The target is citrate lyase ACP from the Parcubacteria group.

Target sequence: MELKINFLENGREAALILTDEGRILDELIIPIDNSFDTLLVTSIDKIFKKNRIDKSSLKVVNVAPETDNGSVAYRTARAVGEALKS

Starting minibinder: MDKKVLKILEKIEEALEEFIELFKREKNKGYAFSFLKILNEARKEIEKTIDDKEELKIALSFFDDVKKIFFDAIYEVIEEKEKEEKEEKEQ

Folding the sequences together gives this model.
């Protein structure tokens, strides 16, 4: 089971995509604003509860694209991804 | 400031200090995401509890500081892992 955090080309939104064996189980678009760190954590928790998934079932967290790895939003997403990995 | 609020802030600070120590030593990793959720829930409770505008601003600034410290600590682990992986590939 994999969670993808994709920064969209519009530069204003990120897509949270939960997949299992290549099948999309859930998808949520969230804004990249001053509350992104809070909204990211809350939205991931919501996705897990909605799909009745335990965090331990998550094998991979992918944050993409890496083209702006110095941005606050990208660093936040990377840190949340690491926090999800047991 | 309300005694209930002060107790919450003290508990968060203590948990942060303990978590950073354990997280960097690769212990207690299973609680990292839960800590972020607890921070968000506690912040929300503080917003509902404090009526005084200036007191609220101070309390919310505390949560912003705690999250920054927490994210910085996690990102240091990411950077260390990436450095180690690079060195292994160069051998």
């Amino acid at each position: 089971m994999e969670l993808k955090i994709n920064f969209l080309e519009n530069g204003r939104e990120a897509a949270l995509i939960l997949t299992d064996e290549g099948r999309i189980l859930d998808e949520l678009i969230i804004p990249i604003d001053n509350s992104f760190d809070t909204l990211l954590v809350t939205s991931i928790d919501k996705i897990f509860k909605k799909n009745r998934i335990d965090k331990s079932s998550l094998k991979v967290v992918n944050v993409a694209p890496e083209t702006d790895n110095g941005s606050v939003a990208y660093r936040t997403a990377r840190a949340v991804g690491e926090a999800l990995k047991s | 400031m309300d005694k209930k609020v002060l107790k919450i802030l003290e508990k968060i600070e203590e948990a942060l200090e303990e978590f950073i120590e354990l997280f960097k030593r690769e212990k207690n990793k299973g609680y990292a995401f839960s800590f972020l959720k607890i921070l968000n829930e506690a912040r929300k409770e503080i917003e509902k509890t404090i009526d005084d505008k200036e007191e609220l601003k101070i309390a919310l600034s505390f949560f912003d500081d705690v999250k920054k410290i927490f994210f910085d600590a996690i990102y240091e682990v990411i950077e260390e892992k990436e450095k180690e992986e690079k060195e292994e590939k160069e051998q």

The structures and outcomes described here all come from computation, and none has been measured in the laboratory.

The first round makes four replacements in the binder: F33W, K37L, K44E and I78A. In the second helix, Phe33 lies against target Val41, Ile44, Lys55, Val80 and Leu84, Lys37 forms a salt bridge with target Asp45, and Lys44 has no lasting contact. Ile78, in the third helix, rests on target Arg78 and Glu82.

The variant ranks higher and becomes the baseline. Trp33 gives up target Val80 but adds Asp45, Phe48 and Ala83, so its larger ring may cover this mostly hydrophobic patch better. Leu37 stays against target Asp45 without a salt bridge, Ala78 keeps only target Glu82, and Glu44 makes no contact. Binder Asn40 gains hydrogen bonds to target Thr42 and the Thr38 backbone. The credit cannot be divided among the replacements.

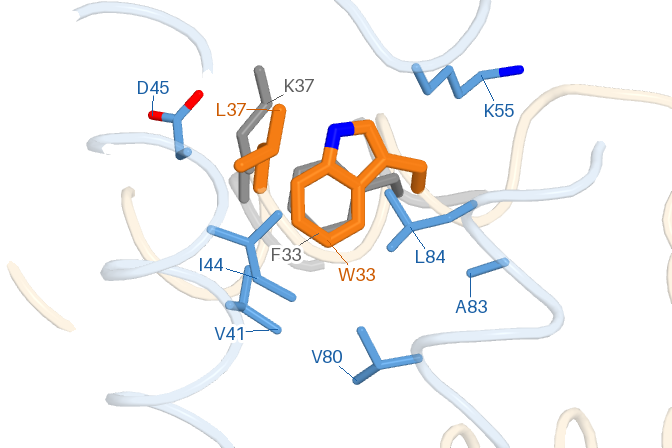
F33W and K37L near target Val41, Ile44, Asp45 and Leu84, with old side chains gray, new ones orange and target residues blue. Throughout, dashed lines are the polar contacts of just the one model drawn; only those that persist from model to model count as bonds in the text.

Next come L36K, L37I, Y75L and A78V. Binder Leu36 and Leu37 touch target Val41 and Asp45 respectively, Tyr75 lies along target Arg75 and Arg78, and Ala78 meets target Glu82. Predicted binding is greatly reduced, and the model cannot place the binder reliably. A charge against the nonpolar target Val41 is one plausible cost, though there are no trustworthy contacts to confirm it.

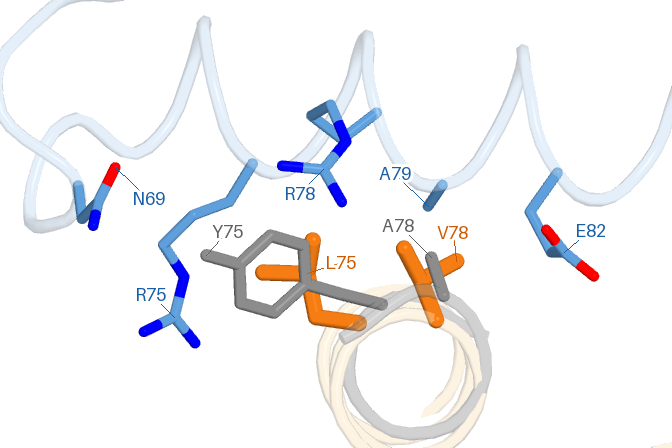
Y75L and A78V, overlaid on the earlier pose, near target Arg75, Arg78 and Glu82.

Round three tries K29F, G30S and R43K. In the loop before the binder's second helix, Lys29 has no steady partner and Gly30 grazes target Lys55 and Ser86. Arg43, within that helix, just reaches target Thr38.

This design ranks higher, and all three replacements enter the baseline. Phe29 now rests against target Glu82, while Ser30 and Lys43 remain marginal. Binder Phe71 picks up target Ala79, and Asn40 loosens its hold on target Thr38 and Val41. The ring at 29 may help by extending the interface over the glutamate's carbon chain, but it is not tested alone.

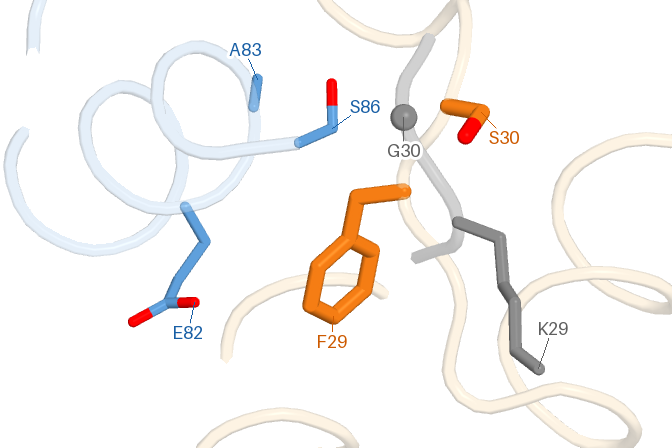
K29F and G30S beside target Glu82, Ala83 and Ser86, with the old binder overlaid on the new pose.

W33E and D72Q alter both contact helices. Binder Trp33 spans the target patch around Ile44, Phe48 and Leu84, and Asp72 pairs with target Arg75. The result ranks far lower, with no dependable binding pose. Glutamate probably suits that patch poorly, since it brings a charge among hydrophobic groups and near target Asp45. Glutamine at 72 also gives up an ion pair.

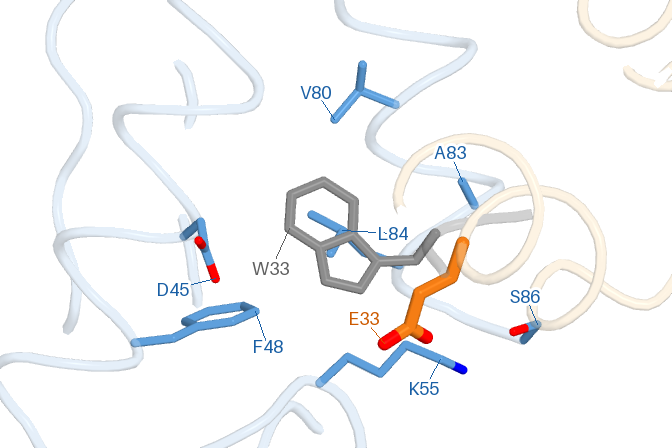
W33E, overlaid on the earlier pose, near target Asp45, Phe48, Lys55 and Leu84.

The fifth round changes the binder's third helix with F71Y, Y75W and E79D. Phe71 contacts target Asp37, Thr76, Ala79 and Val80, Tyr75 lies on target Arg75 and Arg78, and Glu79 forms a salt bridge with that same Arg78.

Predicted binding is sharply reduced. Tyr71 keeps the same neighbors, but Trp75 holds only target Arg75, and the shorter Asp79 loses the bridge. Weaker engagement of target Arg78 is a likely cause, and the new hydroxyl at 71 may also be costly to bury.

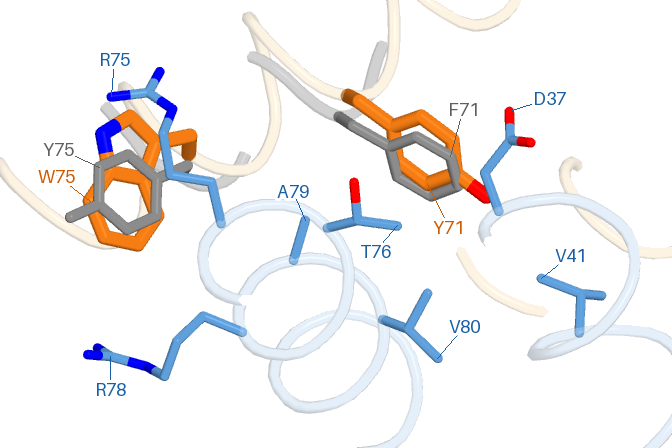
F71Y and Y75W among target Asp37, Arg75, Thr76, Arg78 and Ala79.

W33G, N40S and E79Q follow. Binder Trp33 covers the hydrophobic patch, Asn40 brushes target Thr38, Val41 and Thr42, and Glu79 pairs with target Arg78. The variant ranks much lower, and its placement on the target is uncertain. Glycine offers the patch no side chain and tends to destabilize a helix, while glutamine removes a complementary charge. Either could contribute.

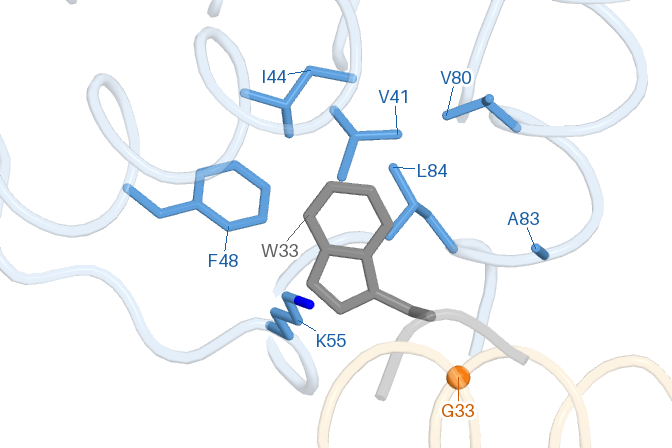
W33G beside target Val41, Ile44, Phe48 and Leu84.

Round seven combines L37A, K67R, I74L and Y75R. Binder Leu37 touches target Asp45, and Lys67 hydrogen-bonds to target Thr38. Ile74 sits against target Ala79 and Glu82, with Tyr75 on the two target arginines. Predicted binding is heavily reduced, and no convincing pose emerges. Arginine at 75 would face like charges, which may be part of the reason, but the other replacements could matter as much.

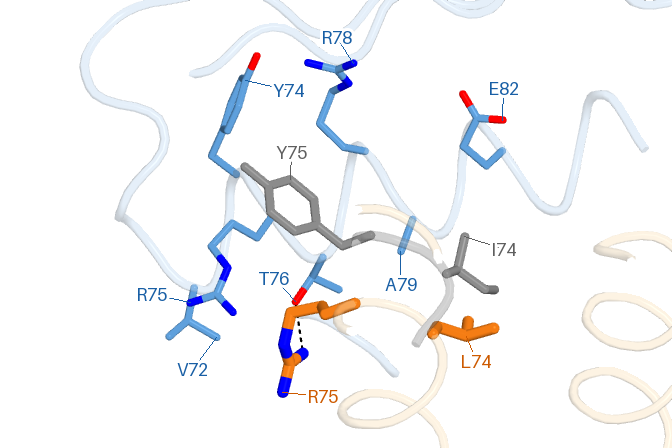
Y75R and I74L near target Arg75, Arg78, Ala79 and Glu82.

With W33L, F71M and Y75W, three aromatic binder residues change together. Trp33 occupies the patch around target Phe48, Phe71 lies by target Ala79 and Val80, and Tyr75 rests on target Arg75 and Arg78. This combination ranks far lower and has no reliable docked position. All the new side chains are hydrophobic, which suggests that shape matters too. Leucine, for example, cannot cover as much surface as tryptophan.

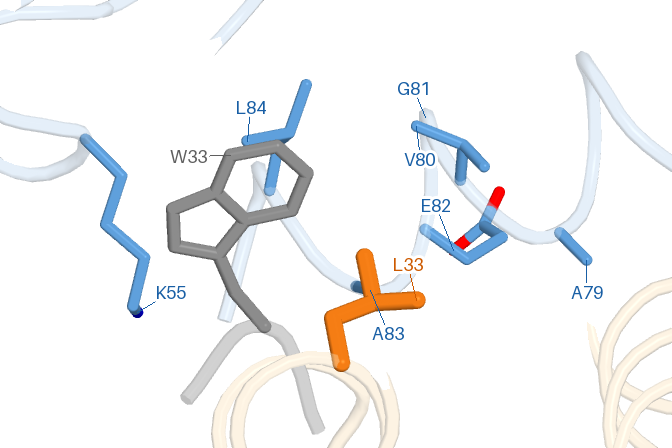
W33L, overlaid on the earlier pose, near target Lys55, Val80, Ala83 and Leu84.

The ninth round introduces L37V, Y75R and E79A. Binder Leu37 rests on target Asp45, Tyr75 lies along target Arg75 and Arg78, and Glu79 supplies a salt bridge to the latter.

Again predicted binding is greatly reduced. Val37 keeps its partner, and the new binder Arg75 touches target Arg75 and hydrogen-bonds to target Thr76. Ala79 contacts nothing, and binder Ile74 and Ala78 both lose target Glu82. Adding a positive charge while removing a negative one probably suits this arginine-bearing surface badly.

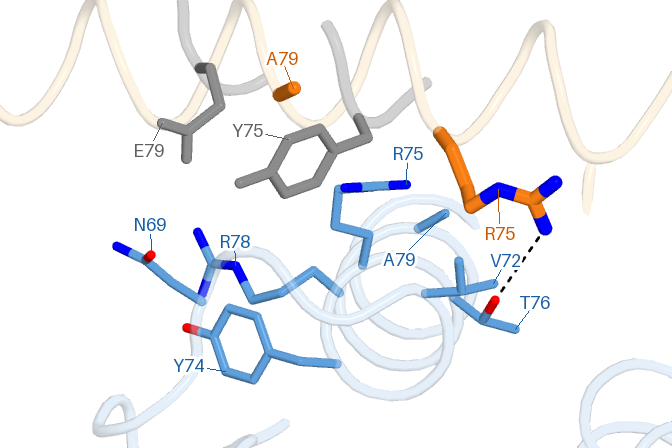
Y75R and E79A near target Arg75, Thr76 and Arg78.

W33L is then combined with E76Q and E79K. Binder Trp33 covers the hydrophobic patch, Glu76 skims target Arg75, and Glu79 pairs with target Arg78. The design ranks far below the baseline, and the model settles on no clear pose. Reduced coverage at 33 and a lysine facing target Arg78 are both reasonable suspects.

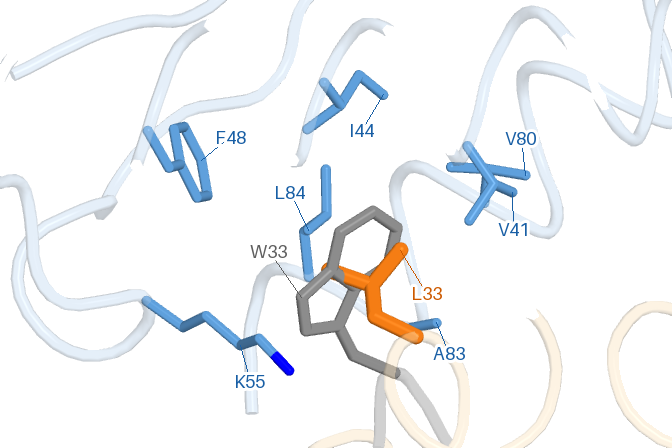
W33L beside target Val41, Ile44, Phe48 and Leu84.

Round eleven makes D72R, E79A and E82D in the third helix. Binder Asp72 bridges to target Arg75, while binder Glu79 and Glu82 both bridge to target Arg78. Binder Glu82 also sits near the like charge of target Glu82.

Predicted binding is reduced. Arg72 and Ala79 have no steady contacts, whereas Asp82 keeps its bridge and no longer crowds the target glutamate. The lost ion pairs seem to outweigh that relief.

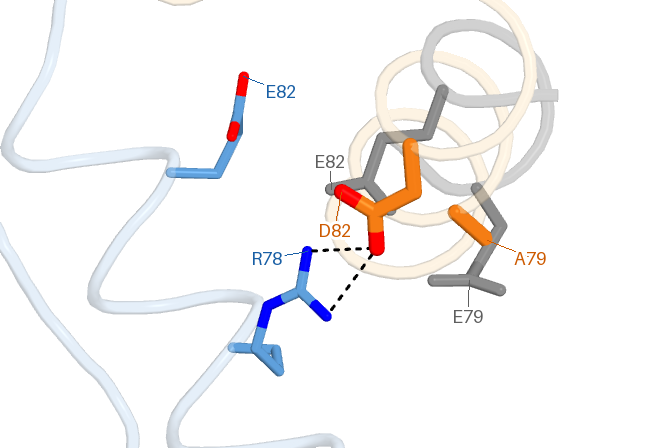
E82D and E79A near target Arg78 and Glu82.

F23I and F71L each replace a binder phenylalanine. Phe23, in the first helix, has no lasting target contact, while Phe71 touches target Asp37, Thr76, Ala79 and Val80.

The pair ranks higher and is carried forward as the baseline. Ile23 stays off the interface, and Leu71 keeps only target Ala79, so the contacts do not explain the gain. The binder's helices may fit together better, but neither replacement is isolated.

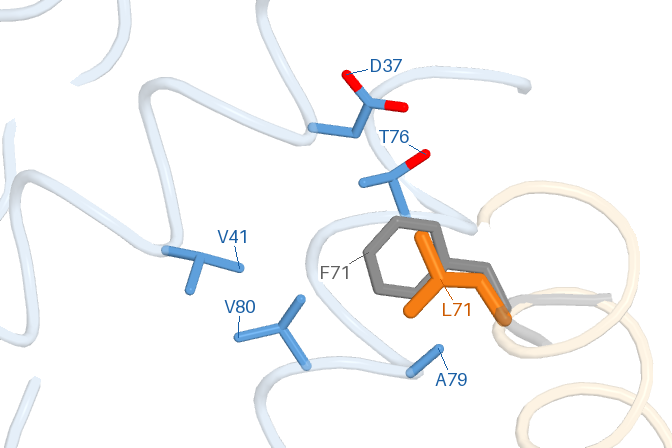
F71L near target Asp37, Thr76, Ala79 and Val80.

Round thirteen tests F29W, N40S and A78I. Binder Phe29 and Ala78 both touch target Glu82, and in this baseline Asn40 hydrogen-bonds to the backbone of target Thr38.

The variant ranks lower. Trp29 keeps target Glu82 and adds backbone hydrogen bonds involving it and target Ser86, while Ile78 retains its partner. Ser40, however, loses the bond to target Thr38, binder Trp33 loses target Ala83, and binder Ile74 loses target Glu82. The bulkier side chains may displace their neighbors.

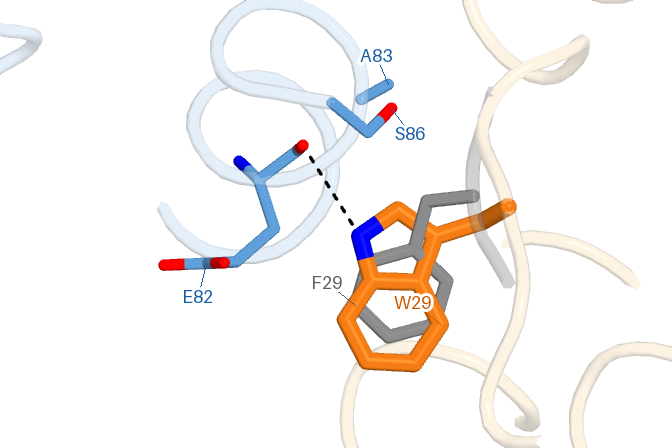
F29W beside target Glu82, Ala83 and Ser86.

E14K, L16G, A32G and N40P alter the binder's first two helices. Glu14 and Leu16 have no steady target partners, Ala32 sits against target Ala83, and Asn40 bonds to the target Thr38 backbone.

Predicted binding is much reduced. Gly32 hardly reaches target Ala83, and Pro40 trades the hydrogen bond for contact with target Thr42. Binder Lys67 does gain a salt bridge to target Asp37, but glycines and proline inside helices probably weaken the fold that presents the interface.

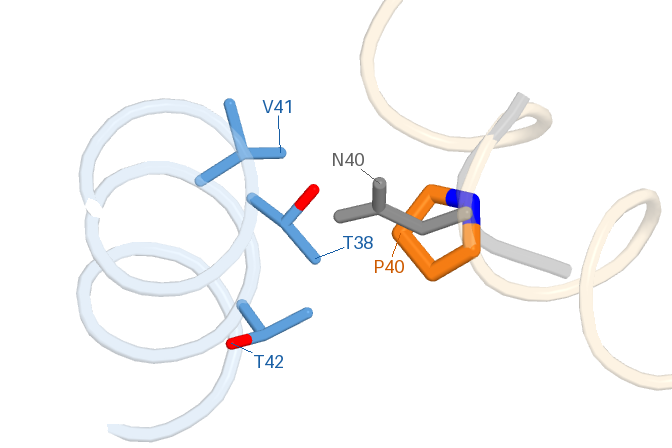
N40P near target Thr38, Val41 and Thr42.

The fifteenth round brings I74V, Y75F and E82W. Binder Ile74 touches target Ala79 and Glu82, Tyr75 lies on both target arginines, and binder Glu82 pairs with target Arg78. This design ranks lower. Phe75 keeps both arginines, but the shorter Val74 loses target Glu82, and Trp82 finds no partner. The missing salt bridge and thinner packing are likely costs, although the tyrosine hydroxyl could also matter.

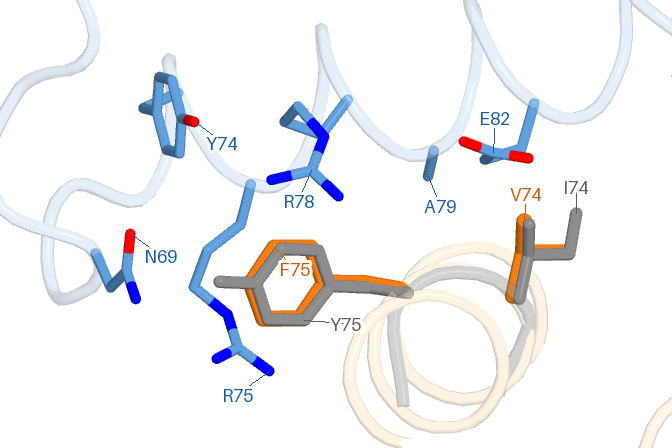
Y75F and I74V near target Arg75, Arg78, Ala79 and Glu82.

A32G, L36Y and Y75L come next. Binder Ala32 meets target Ala83, Leu36 meets target Val41, and Tyr75 rests on target Arg75 and Arg78.

Predicted binding is sharply reduced. Gly32 nearly loses its partner, yet Tyr36 adds target Val80 and Ala83, and Leu75 adds target Ala79. The broader contacts leave the drop unexplained. Glycine may loosen the helix, and leucine lacks the aromatic face that can interact favorably with arginine.

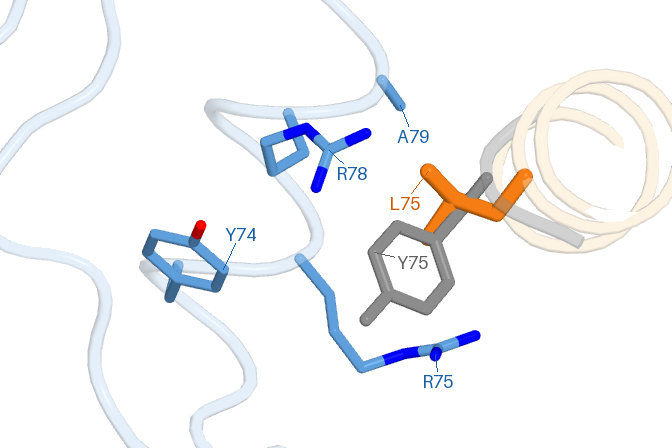
Y75L near target Arg75, Arg78 and Ala79.

Round seventeen makes W33Y, L37R, I50L and A78I. Binder Trp33 covers the hydrophobic patch, Leu37 touches target Asp45, and Ala78 touches target Glu82, while Ile50 lies in a loop without target contact. The variant ranks far lower and cannot be positioned with confidence. The starting design docks with phenylalanine at 33, lysine at 37 and isoleucine at 78, so ring size, charge and bulk offer no simple explanation. Burying the tyrosine hydroxyl is one possible cost.

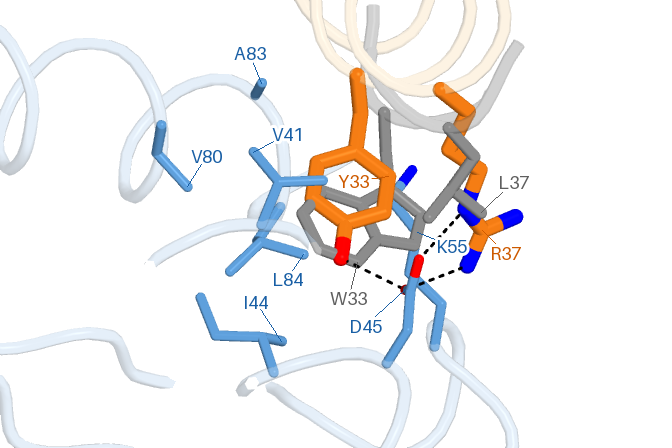
W33Y and L37R near target Val41, Ile44, Asp45 and Leu84.

Y31V, D51K, D52N and D72N affect the binder's second helix, the following loop and the third helix. None of the old residues steadily contacts the target in this baseline, including Asp72. Predicted binding is essentially unchanged, and the baseline stays. The new residues also make no contacts, which probably explains the tolerance, although binder Ile74 loses target Glu82.

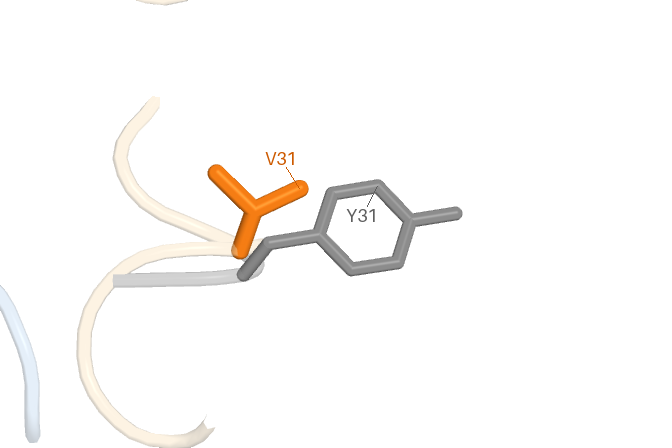
Y31V, with no target residue close enough to be drawn.

The best design overall is the one from round twelve, which ranks far higher than the start and has a confidently predicted interface. It carries F23I, K29F, G30S, F33W, K37L, R43K, K44E, F71L and I78A.

Final sequence: MDKKVLKILEKIEEALEEFIELIKREKNFSYAWSFLLILNEAKEEIEKTIDDKEELKIALSFFDDVKKIFLDAIYEVAEEKEKEEKEEKEQ

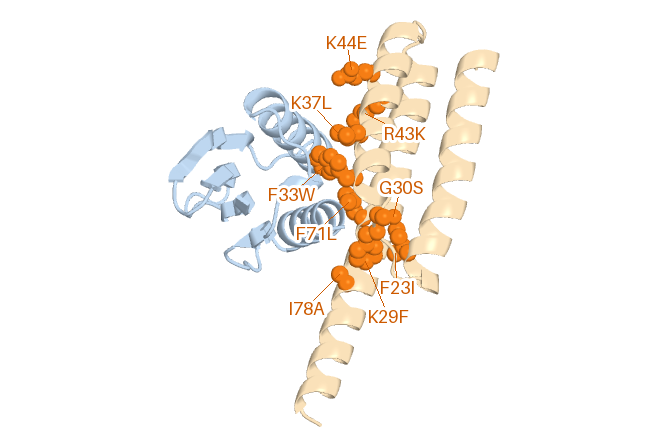
The final complex, with the target pale blue, the binder pale orange and side chains that differ from the start as orange spheres.

Because every round changes several residues, the preferences at single positions are inferences. The predictions favor tryptophan at binder position 33, spread over target Val41, Ile44, Asp45, Phe48, Lys55, Ala83 and Leu84. Every variant that replaces it loses a reliable pose. Around it, they favor alanine at 32 against target Ala83, leucines at 36 and 37 against target Val41 and Asp45, and asparagine at 40 for the target Thr38 backbone. Phenylalanine at 29 extends the interface to target Glu82.

On the binder's third helix, the predictions favor lysine at 67 for target Asp37 and Thr38, leucine at 71 and isoleucine at 74 over target Ala79, and a small alanine at 78 beside target Glu82. Target Arg75 and Arg78 appear best served by tyrosine at 75 with acids nearby. Binder Glu82 makes the final salt bridge, and Glu79 looks worth keeping despite having no steady contact in the final pose, since all variants that change it rank lower.

The predictions disfavor charged residues on the hydrophobic patch, positive charges facing the target's arginines, and glycine or proline within the binder's helices.